Q: The target is an ATP-cone domain-containing protein from an Oscillospiraceae bacterium, possibly one domain of it: MRIIKRSGQNEKFSLNKLRLSVTYASDRSGKPLNKGDLDVVVSEIMQIIGNRDSIKSVHIKMITAGVLYVLGFREISKQYSDFKV

The starting minibinder is: DDEEEKRARLVLRRMKRAHRRIKRYNKKADKVREKIDKLEKKEDKDEEEEEEIEELEEEIKKLYRKNSPYIRFYVFFLLFKRNEGFLAFLYKNQ

This is the structural model for those sequences.
């Protein structure tokens, strides 16, 4: 799967990069996710993304922030959303 | 027109149910998170305590799996309210 950035550049999707971006926001929140919650967050994001050939970077960011918010991680969602594209 | 109101009422009922299920999930998950937090603060954890942390983390995953359809539906609703273009993207690819 490819990520289409606002610039039009393409890059390969990396699950590890997704996990790291959530982990970074989590660490900044002051109440970091445990591994089980991190796995849950990533699993839900991947279910929403599903099987597709490409996805816009802005859509991954919206999905990630929304999942964090719904699962009760409001501060992490805020830290993630404040992180610029 | 009358059909649109019917659909809106059904969506609202599903949203209220999903919200209640997510609150129940988070309440149960918080109890598990408290146990994990206490164990992770301990120095010199033995092998059984490390295993207990892993079991508690798996318990969170099990709670999530029971509630995943409600969580996903509620996420779609929130993202729809914020961005109609994103919702069209989701429907196009499903």
């Amino acid at each position: 799967m490819r990520i289409i950035k606002r610039s039009g550049q393409n890059e390969k999707f990396s699950l590890n990069k997704l996990r790291l971006s959530v982990t970074y926001a989590s660490d900044r929140s002051g109440k970091p996710l445990n591994k089980g919650d991190l796995d849950v967050v990533v699993s839900e994001i991947m279910q929403i993304i599903g099987n597709r050939d490409s996805i816009k970077s802005v859509h991954i960011k919206m999905i990630t922030a929304g999942v964090l918010y719904v699962l009760g991680f409001r501060e992490i969602s805020k830290q993630y959303s404040d992180f610029k594209v | 027109d009358d059909e649109e109101e019917k659909r809106a009422r059904l969506v609202l009922r599903r949203m209220k149910r999903a919200h209640r299920r997510i609150k129940r999930y988070n309440k149960k998950a918080d109890k598990v998170r408290e146990k994990i937090d206490k164990l992770e603060k301990k120095e010199d954890k033995d092998e059984e305590e490390e295993e207990e942390i892993e079991e508690l983390e798996e318990e969170i995953k099990k709670l999530y799996r029971k509630n995943s359809p409600y969580i996903r539906f509620y996420v779609f609703f929130l993202l729809f309210k914020r961005n109609e273009g994103f919702l069209a993207f989701l429907y196009k690819n499903q």

A: All structures and binding effects here, however plausible, are computed rather than measured.

Q: The first variant changes binder Ile36 to Phe, Glu57 to Phe and Leu90 to Ile. Ile36 touches target Asn34, Glu57 touches target Lys35 and Gly36, and Leu90 has no steady contact. How does predicted binding compare with the start?

A: It is far weaker, with no reliable pose. Two aromatic rings may crowd this polar patch. The start remains the template, the design that edits build on.

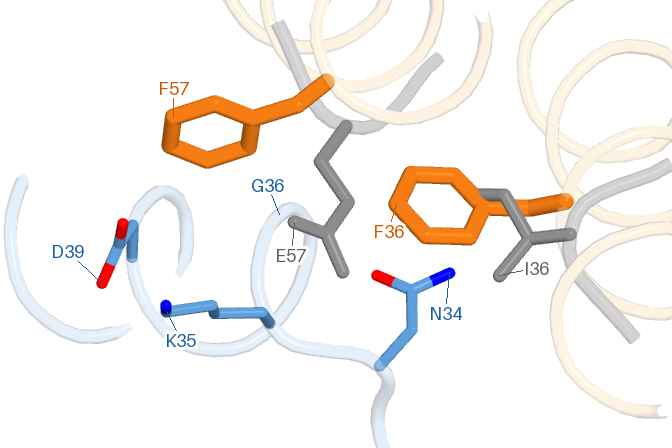
Glu57 to Phe and Ile36 to Phe near target Asn34, Lys35 and Gly36, with old side chains gray, new ones orange and target residues blue. Throughout, dashed lines are the polar contacts of just the one model drawn; a bond that most other predictions lack is treated as absent in the text.

Q: Next come Ile60 to Lys, Tyr64 to His and Phe89 to Trp. The originals touch target Asp37, Val40/Glu44 and Arg52/Ile55, respectively. Is stronger binding predicted?

A: No, it appears weaker, so the template stays. Lys60 forms a salt bridge with target Asp37, His64 keeps tyrosine's contacts, and Trp89 adds target His59. However, packing on target Asn34, Lys35 and Gly36 disappears, perhaps outweighing those gains.

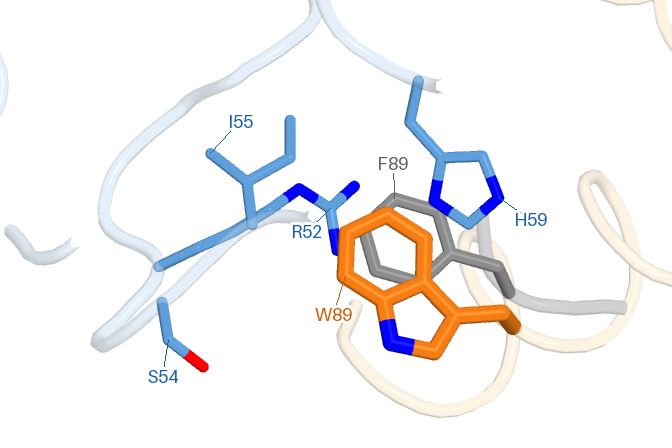
Phe89 to Trp near target Arg52, Ile55 and His59.

Q: Consider Val75 to Thr, Arg82 to Gln and Glu84 to Pro. Only Val75 has steady contacts, with target Ile48, Gly66, Val67 and Val70. Upgrade or downgrade?

A: A predicted upgrade, and the new template. Thr75, similar to valine in shape, keeps target Ile48 and Val67, while Pro84 makes no steady contact. Gln82 packs against target Phe83 and hydrogen-bonds to the target's Lys84 backbone, plausibly helping by extending the interface.

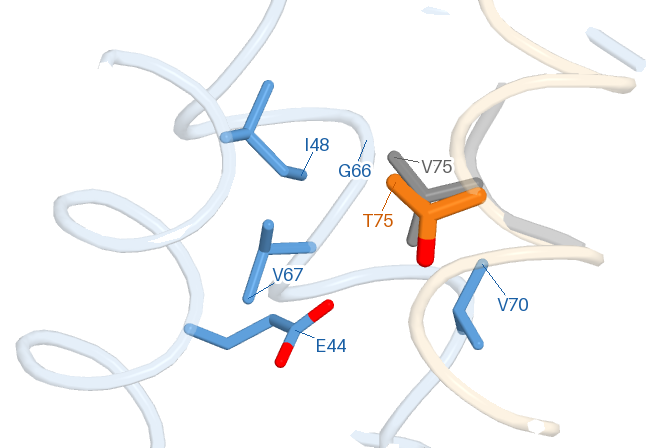
Val75 to Thr near target Ile48, Val67 and Val70.

Q: Now take Ile60 to Val, Thr75 to Glu and Leu79 to Met, which replace contacts with target Asp37, Ile48/Val67 and Met62/Ile63, respectively. Describe the predicted binding.

A: It is much weaker than the template's, without a convincing pose. Burying Glu75's charge among hydrophobic residues is a likely cost.

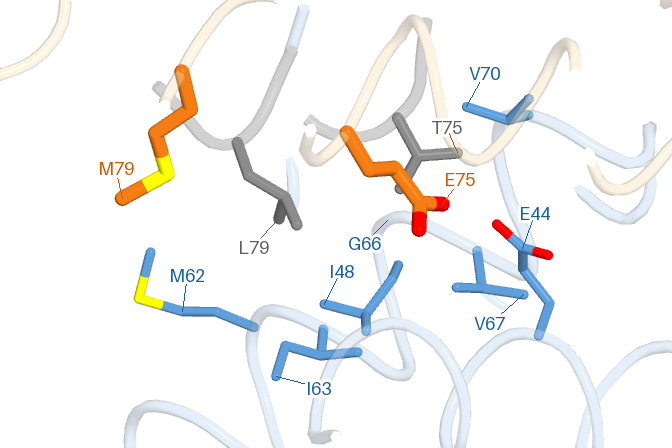
Thr75 to Glu and Leu79 to Met, overlaid on the template's pose near target Ile48, Met62, Ile63 and Val67.

Q: What about Arg72 to Glu, Thr75 to Ala and Phe76 to Met? Arg72 hydrogen-bonds with target Glu44 and Gln47, and the others touch target Ile48. Is tighter binding expected?

A: No, far weaker, and the pose is uncertain. Glu72 may repel target Glu44, while alanine may underfill Thr75's site.

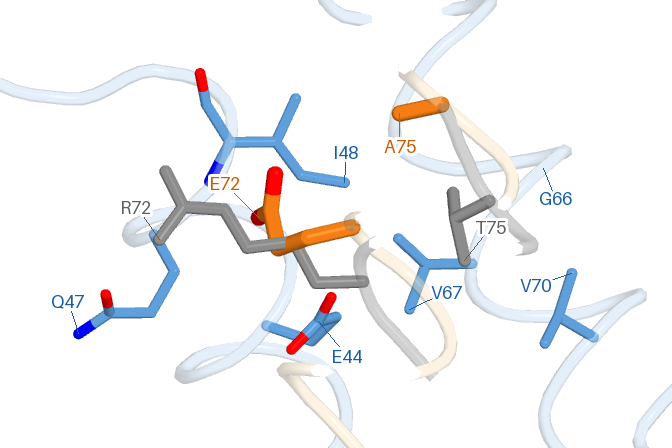
Thr75 to Ala and Arg72 to Glu, overlaid on the template's pose near target Glu44, Gln47 and Ile48.

Q: Take Glu57 to Asp, Ile60 to Thr and Leu90 to Ala. Glu57 rests on target Lys35 and Gly36, Ile60 on target Asp37, and Leu90 grazes target Ile48 and Arg52. Upgrade or downgrade?

A: A predicted downgrade. Asp57 gains a hydrogen bond to the target's Gly36 backbone, but Thr60 only brushes the surface, Ala90 loses contact, and binder Arg33 stops packing on target Asp37. The smaller side chains probably loosen the fit.

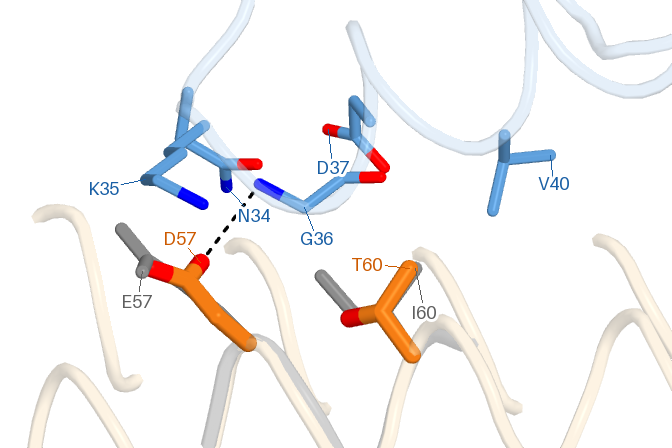
Glu57 to Asp and Ile60 to Thr near target Lys35, Gly36 and Asp37.

Q: How does Glu57 to Gln with Ser68 to Asp and Ile71 to Val compare? Glu57 touches target Lys35 and Gly36, Ser68 grazes target Glu44, and Ile71 packs on target Glu44 and Leu71.

A: Predicted binding is far weaker, with no dependable pose. Asp68 may repel target Glu44, and valine offers less packing surface.

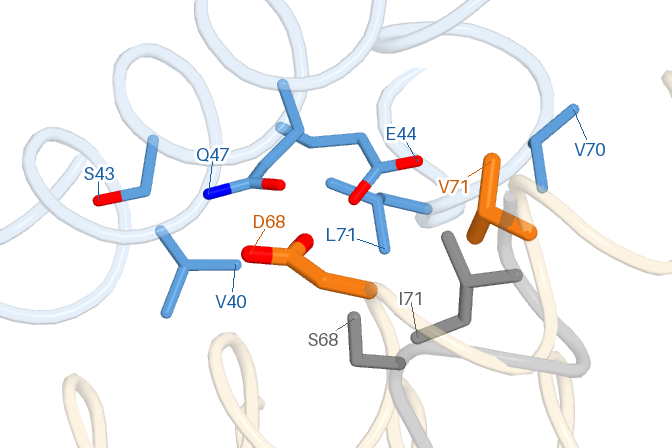
Ile71 to Val and Ser68 to Asp, overlaid on the template's pose near target Glu44 and Leu71.

Q: Next are Met15 to Ala, Ile22 to Val and Gly85 to Val. Only Ile22 has a steady partner, target Val70. Is stronger binding predicted?

A: Yes, and this becomes the template. Val22 keeps that partner, while Ala15 and Val85 have none. Binder Asn26 now packs on target Leu71, and binder Gln82 on target Met62, suggesting the helices settle more closely.

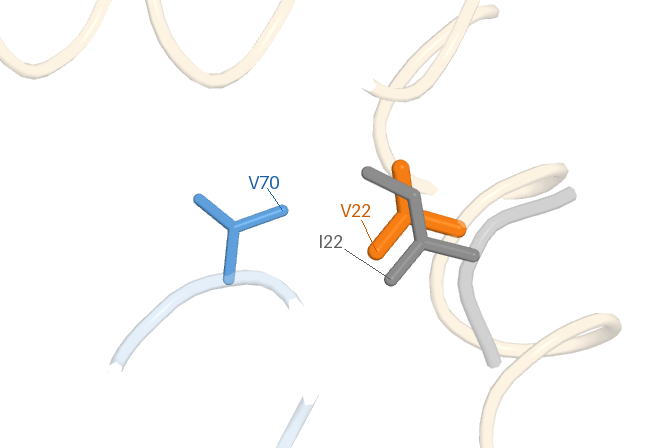
Ile22 to Val beside target Val70.

Q: Consider Glu3 to Asn, Phe76 to Leu and Phe89 to Leu. Of these, only Phe89 now holds steady contacts, with target Ile55 and His59. Upgrade or downgrade?

A: A predicted upgrade, carried forward as the template. Asn3 has no steady partner, both leucines graze target Ile48, and Leu89 also brushes target Arg52. Binder Tyr64 gains target Ser43, and binder Thr75 gains target Gly66 and Val70, although binder Arg72 loses a salt bridge to target Glu44 and binder Gln82 leaves target Met62. Removing bulky rings may let the central helix seat better.

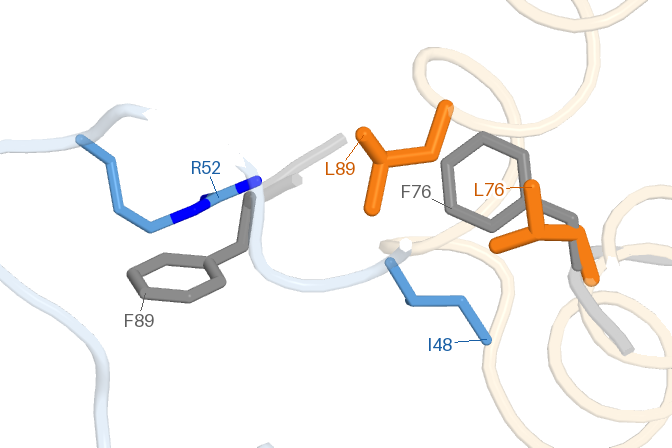
Phe89 to Leu and Phe76 to Leu near target Ile48 and Arg52, with the old binder overlaid on the new pose.

Q: Arg21 to Glu, Lys62 to Ala and Tyr70 to Phe all replace residues without steady target contacts. Describe the predicted binding.

A: It roughly matches the template, which stays. The replacements make no steady contact either, and small shifts elsewhere seem to cancel.

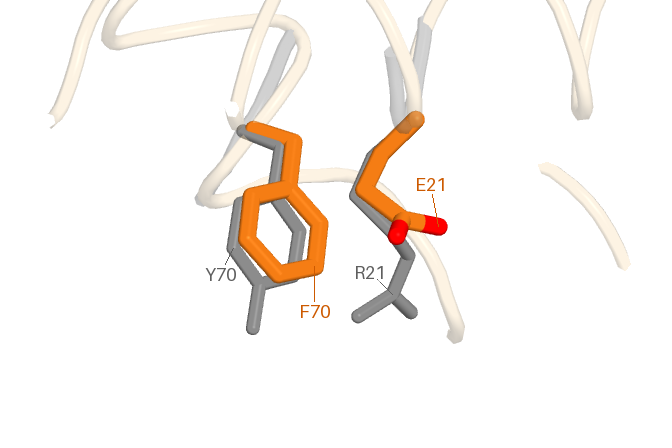
Arg21 to Glu and Tyr70 to Phe, with no target residue close enough to draw.

Q: Arg7 to Ile, Glu51 to Lys and Lys62 to Ala also lie off the interface. Is tighter binding expected?

A: No, it appears comparable, probably because the new side chains stay clear of the target too.

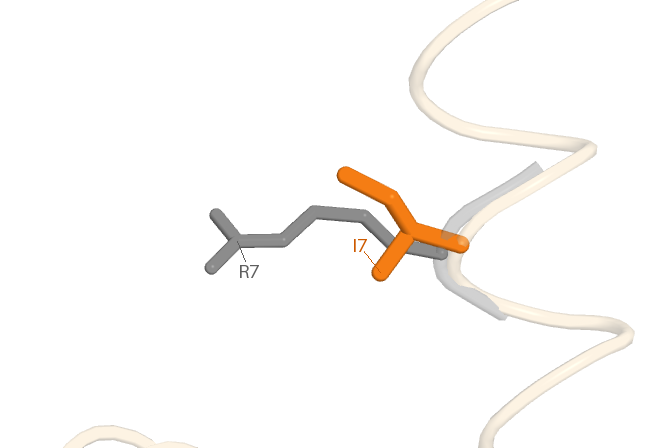
Arg7 to Ile, with no target residue nearby.

Q: And Asp2 to Glu, Glu49 to Asp and Lys66 to Ala, again without steady contacts: upgrade or downgrade?

A: Neither; a predicted sideways move. None engages the target, and binder Arg72 regains its salt bridge with target Glu44 without evident benefit.

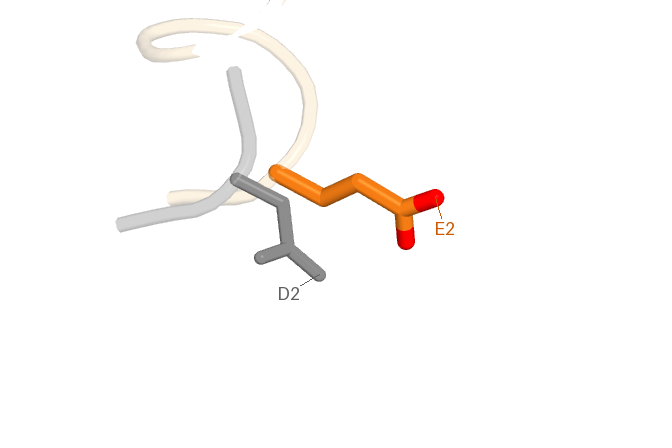
Asp2 to Glu, with no target residue in range.

Q: Now take Arg33 to Glu, Glu57 to Asn and Arg72 to Asn. Arg33 forms a salt bridge with target Asp37 and touches target Phe73, Glu57 hydrogen-bonds to the target's Lys35 backbone, and Arg72 contacts target Glu44, Gln47 and Ile48. How does predicted binding compare?

A: It is far weaker, with no trustworthy pose. Glu33 likely turns attraction into repulsion, and the short asparagines may not reach their partners.

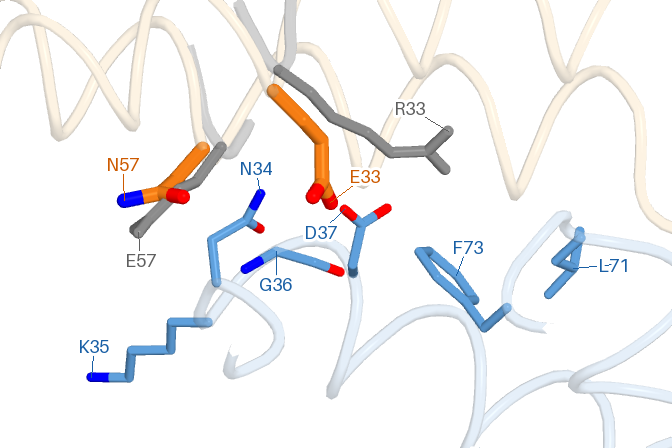
Arg33 to Glu and Glu57 to Asn, overlaid on the template's pose near target Lys35, Asp37 and Phe73.

Q: What of Ile71 to Val, Arg72 to Glu and Leu89 to Met? Ile71 touches target Glu44 and Leu71, Arg72 holds target Glu44, Gln47 and Ile48, and Leu89 grazes target Ile48 and Arg52. Is stronger binding predicted?

A: No, much weaker, with the pose unresolved. Every variant replacing Ile71 or Arg72 fares this way, suggesting their packing and Arg72's polar reach matter, though neither changes alone.

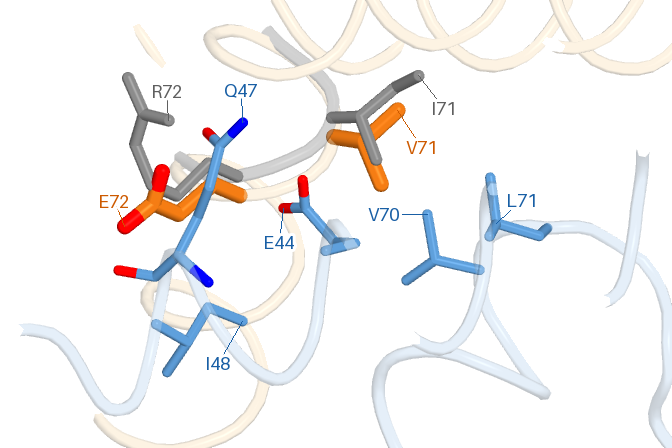
Arg72 to Glu and Ile71 to Val, overlaid on the template's pose near target Glu44, Gln47 and Leu71.

Q: Consider Tyr64 to Trp, Leu78 to Gln and Phe86 to Val. The originals pack on target Val40/Ser43/Glu44, Tyr69/Phe83/Val85 and His59/Met62/Ile63, respectively. Upgrade or downgrade?

A: A predicted downgrade. Trp64 keeps its partners and adds target Gln47, but Gln78 and Val86 barely reach the target. Lost hydrophobic packing is the likely cost.

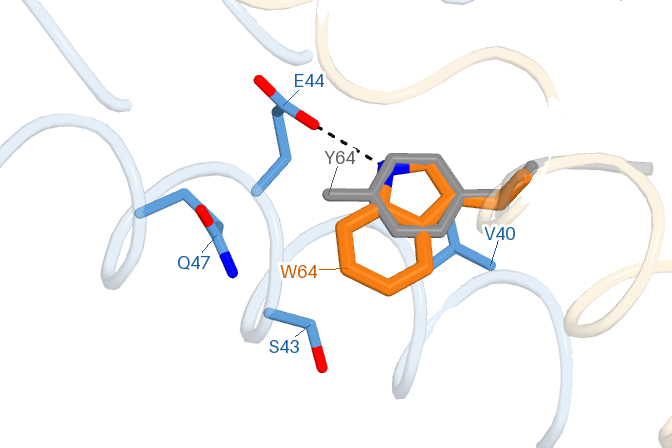
Tyr64 to Trp near target Val40, Ser43, Glu44 and Gln47.

Q: Next are Ser68 to Met, Tyr74 to Trp and Lys81 to Glu. Ser68 hydrogen-bonds to target Gln47, Tyr74 touches target Val70, and Lys81 brushes target Val85. Describe the predicted binding.

A: It is about the template's. Met68 only grazes target Glu44 and Glu81 loses contact, but Trp74 still covers target Val70, so either ring seems to suit that spot.

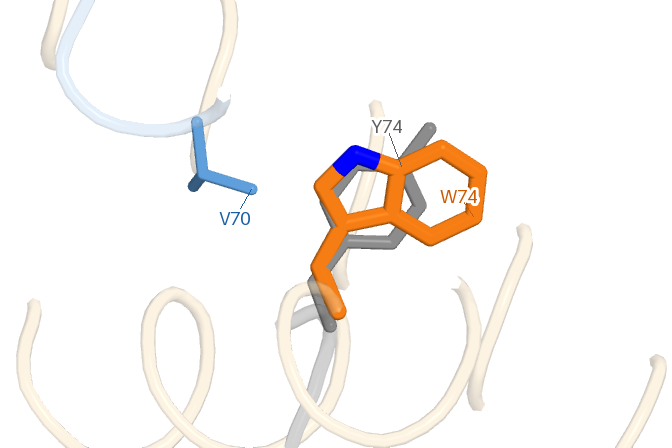
Tyr74 to Trp beside target Val70.

Q: Take Leu10 to Arg, His19 to Lys and Ser68 to Ala. Only Ser68 has a steady contact, its hydrogen bond to target Gln47. Is tighter binding expected?

A: No, it appears comparable. None of the replacements holds a contact, so that bond looks dispensable, perhaps offset by binder Arg72's restored salt bridge to target Glu44.

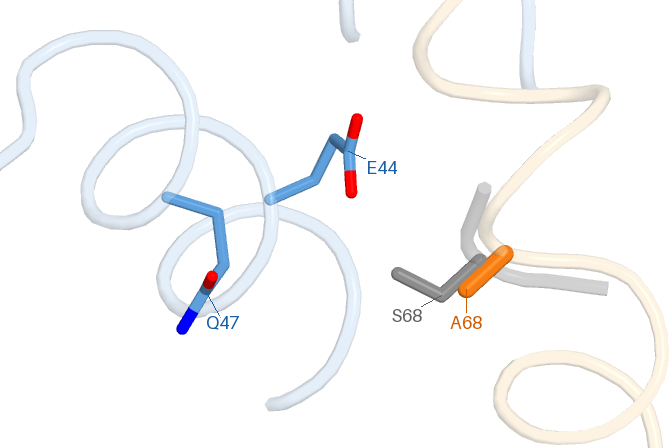
Ser68 to Ala near target Glu44 and Gln47.

Q: Which design comes out best?

A: The template completed by Glu3 to Asn, Phe76 to Leu and Phe89 to Leu, which also carries Ala15, Val22, Thr75, Gln82, Pro84 and Val85. It has a confident pose and is predicted to bind far better than the start: DDNEEKRARLVLRRAKRAHRRVKRYNKKADKVREKIDKLEKKEDKDEEEEEEIEELEEEIKKLYRKNSPYIRFYTLFLLFKQNPVFLALLYKNQ

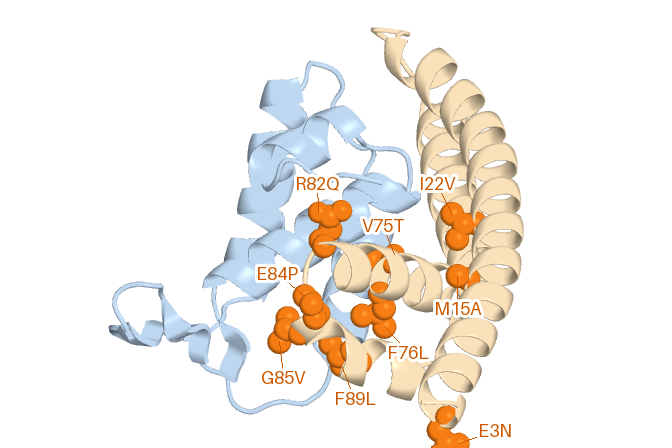
The final complex, with the target pale blue, the binder pale orange and side chains that differ from the start as orange spheres.

Q: What does this target want from a binder?

A: Edits come in groups, so individual roles are inferred. The predictions favor hydrophobic side chains at binder 71, 78, 79 and 86, covering target Leu71, Tyr69, Met62 and Ile63. They favor a compact, uncharged residue like Thr75 against target Ile48 and Val67, and aromatic rings at binder 64 and 74, facing target Val40 and Val70.

Around that core, they favor binder Arg33 and Lys61 opposite target Asp37 and Asp39, Arg72 beside target Glu44 and Gln47, Glu57 and Ile60 along the target's Lys35 to Asp37 stretch, and Gln82 reaching the target's tail.

They disfavor acidic residues at binder 33, 68, 72 and 75, bulky rings at 36 and 57, and shrinking Ile60, Ile71 or Phe86. Reshuffling surface charges away from the interface makes little predicted difference.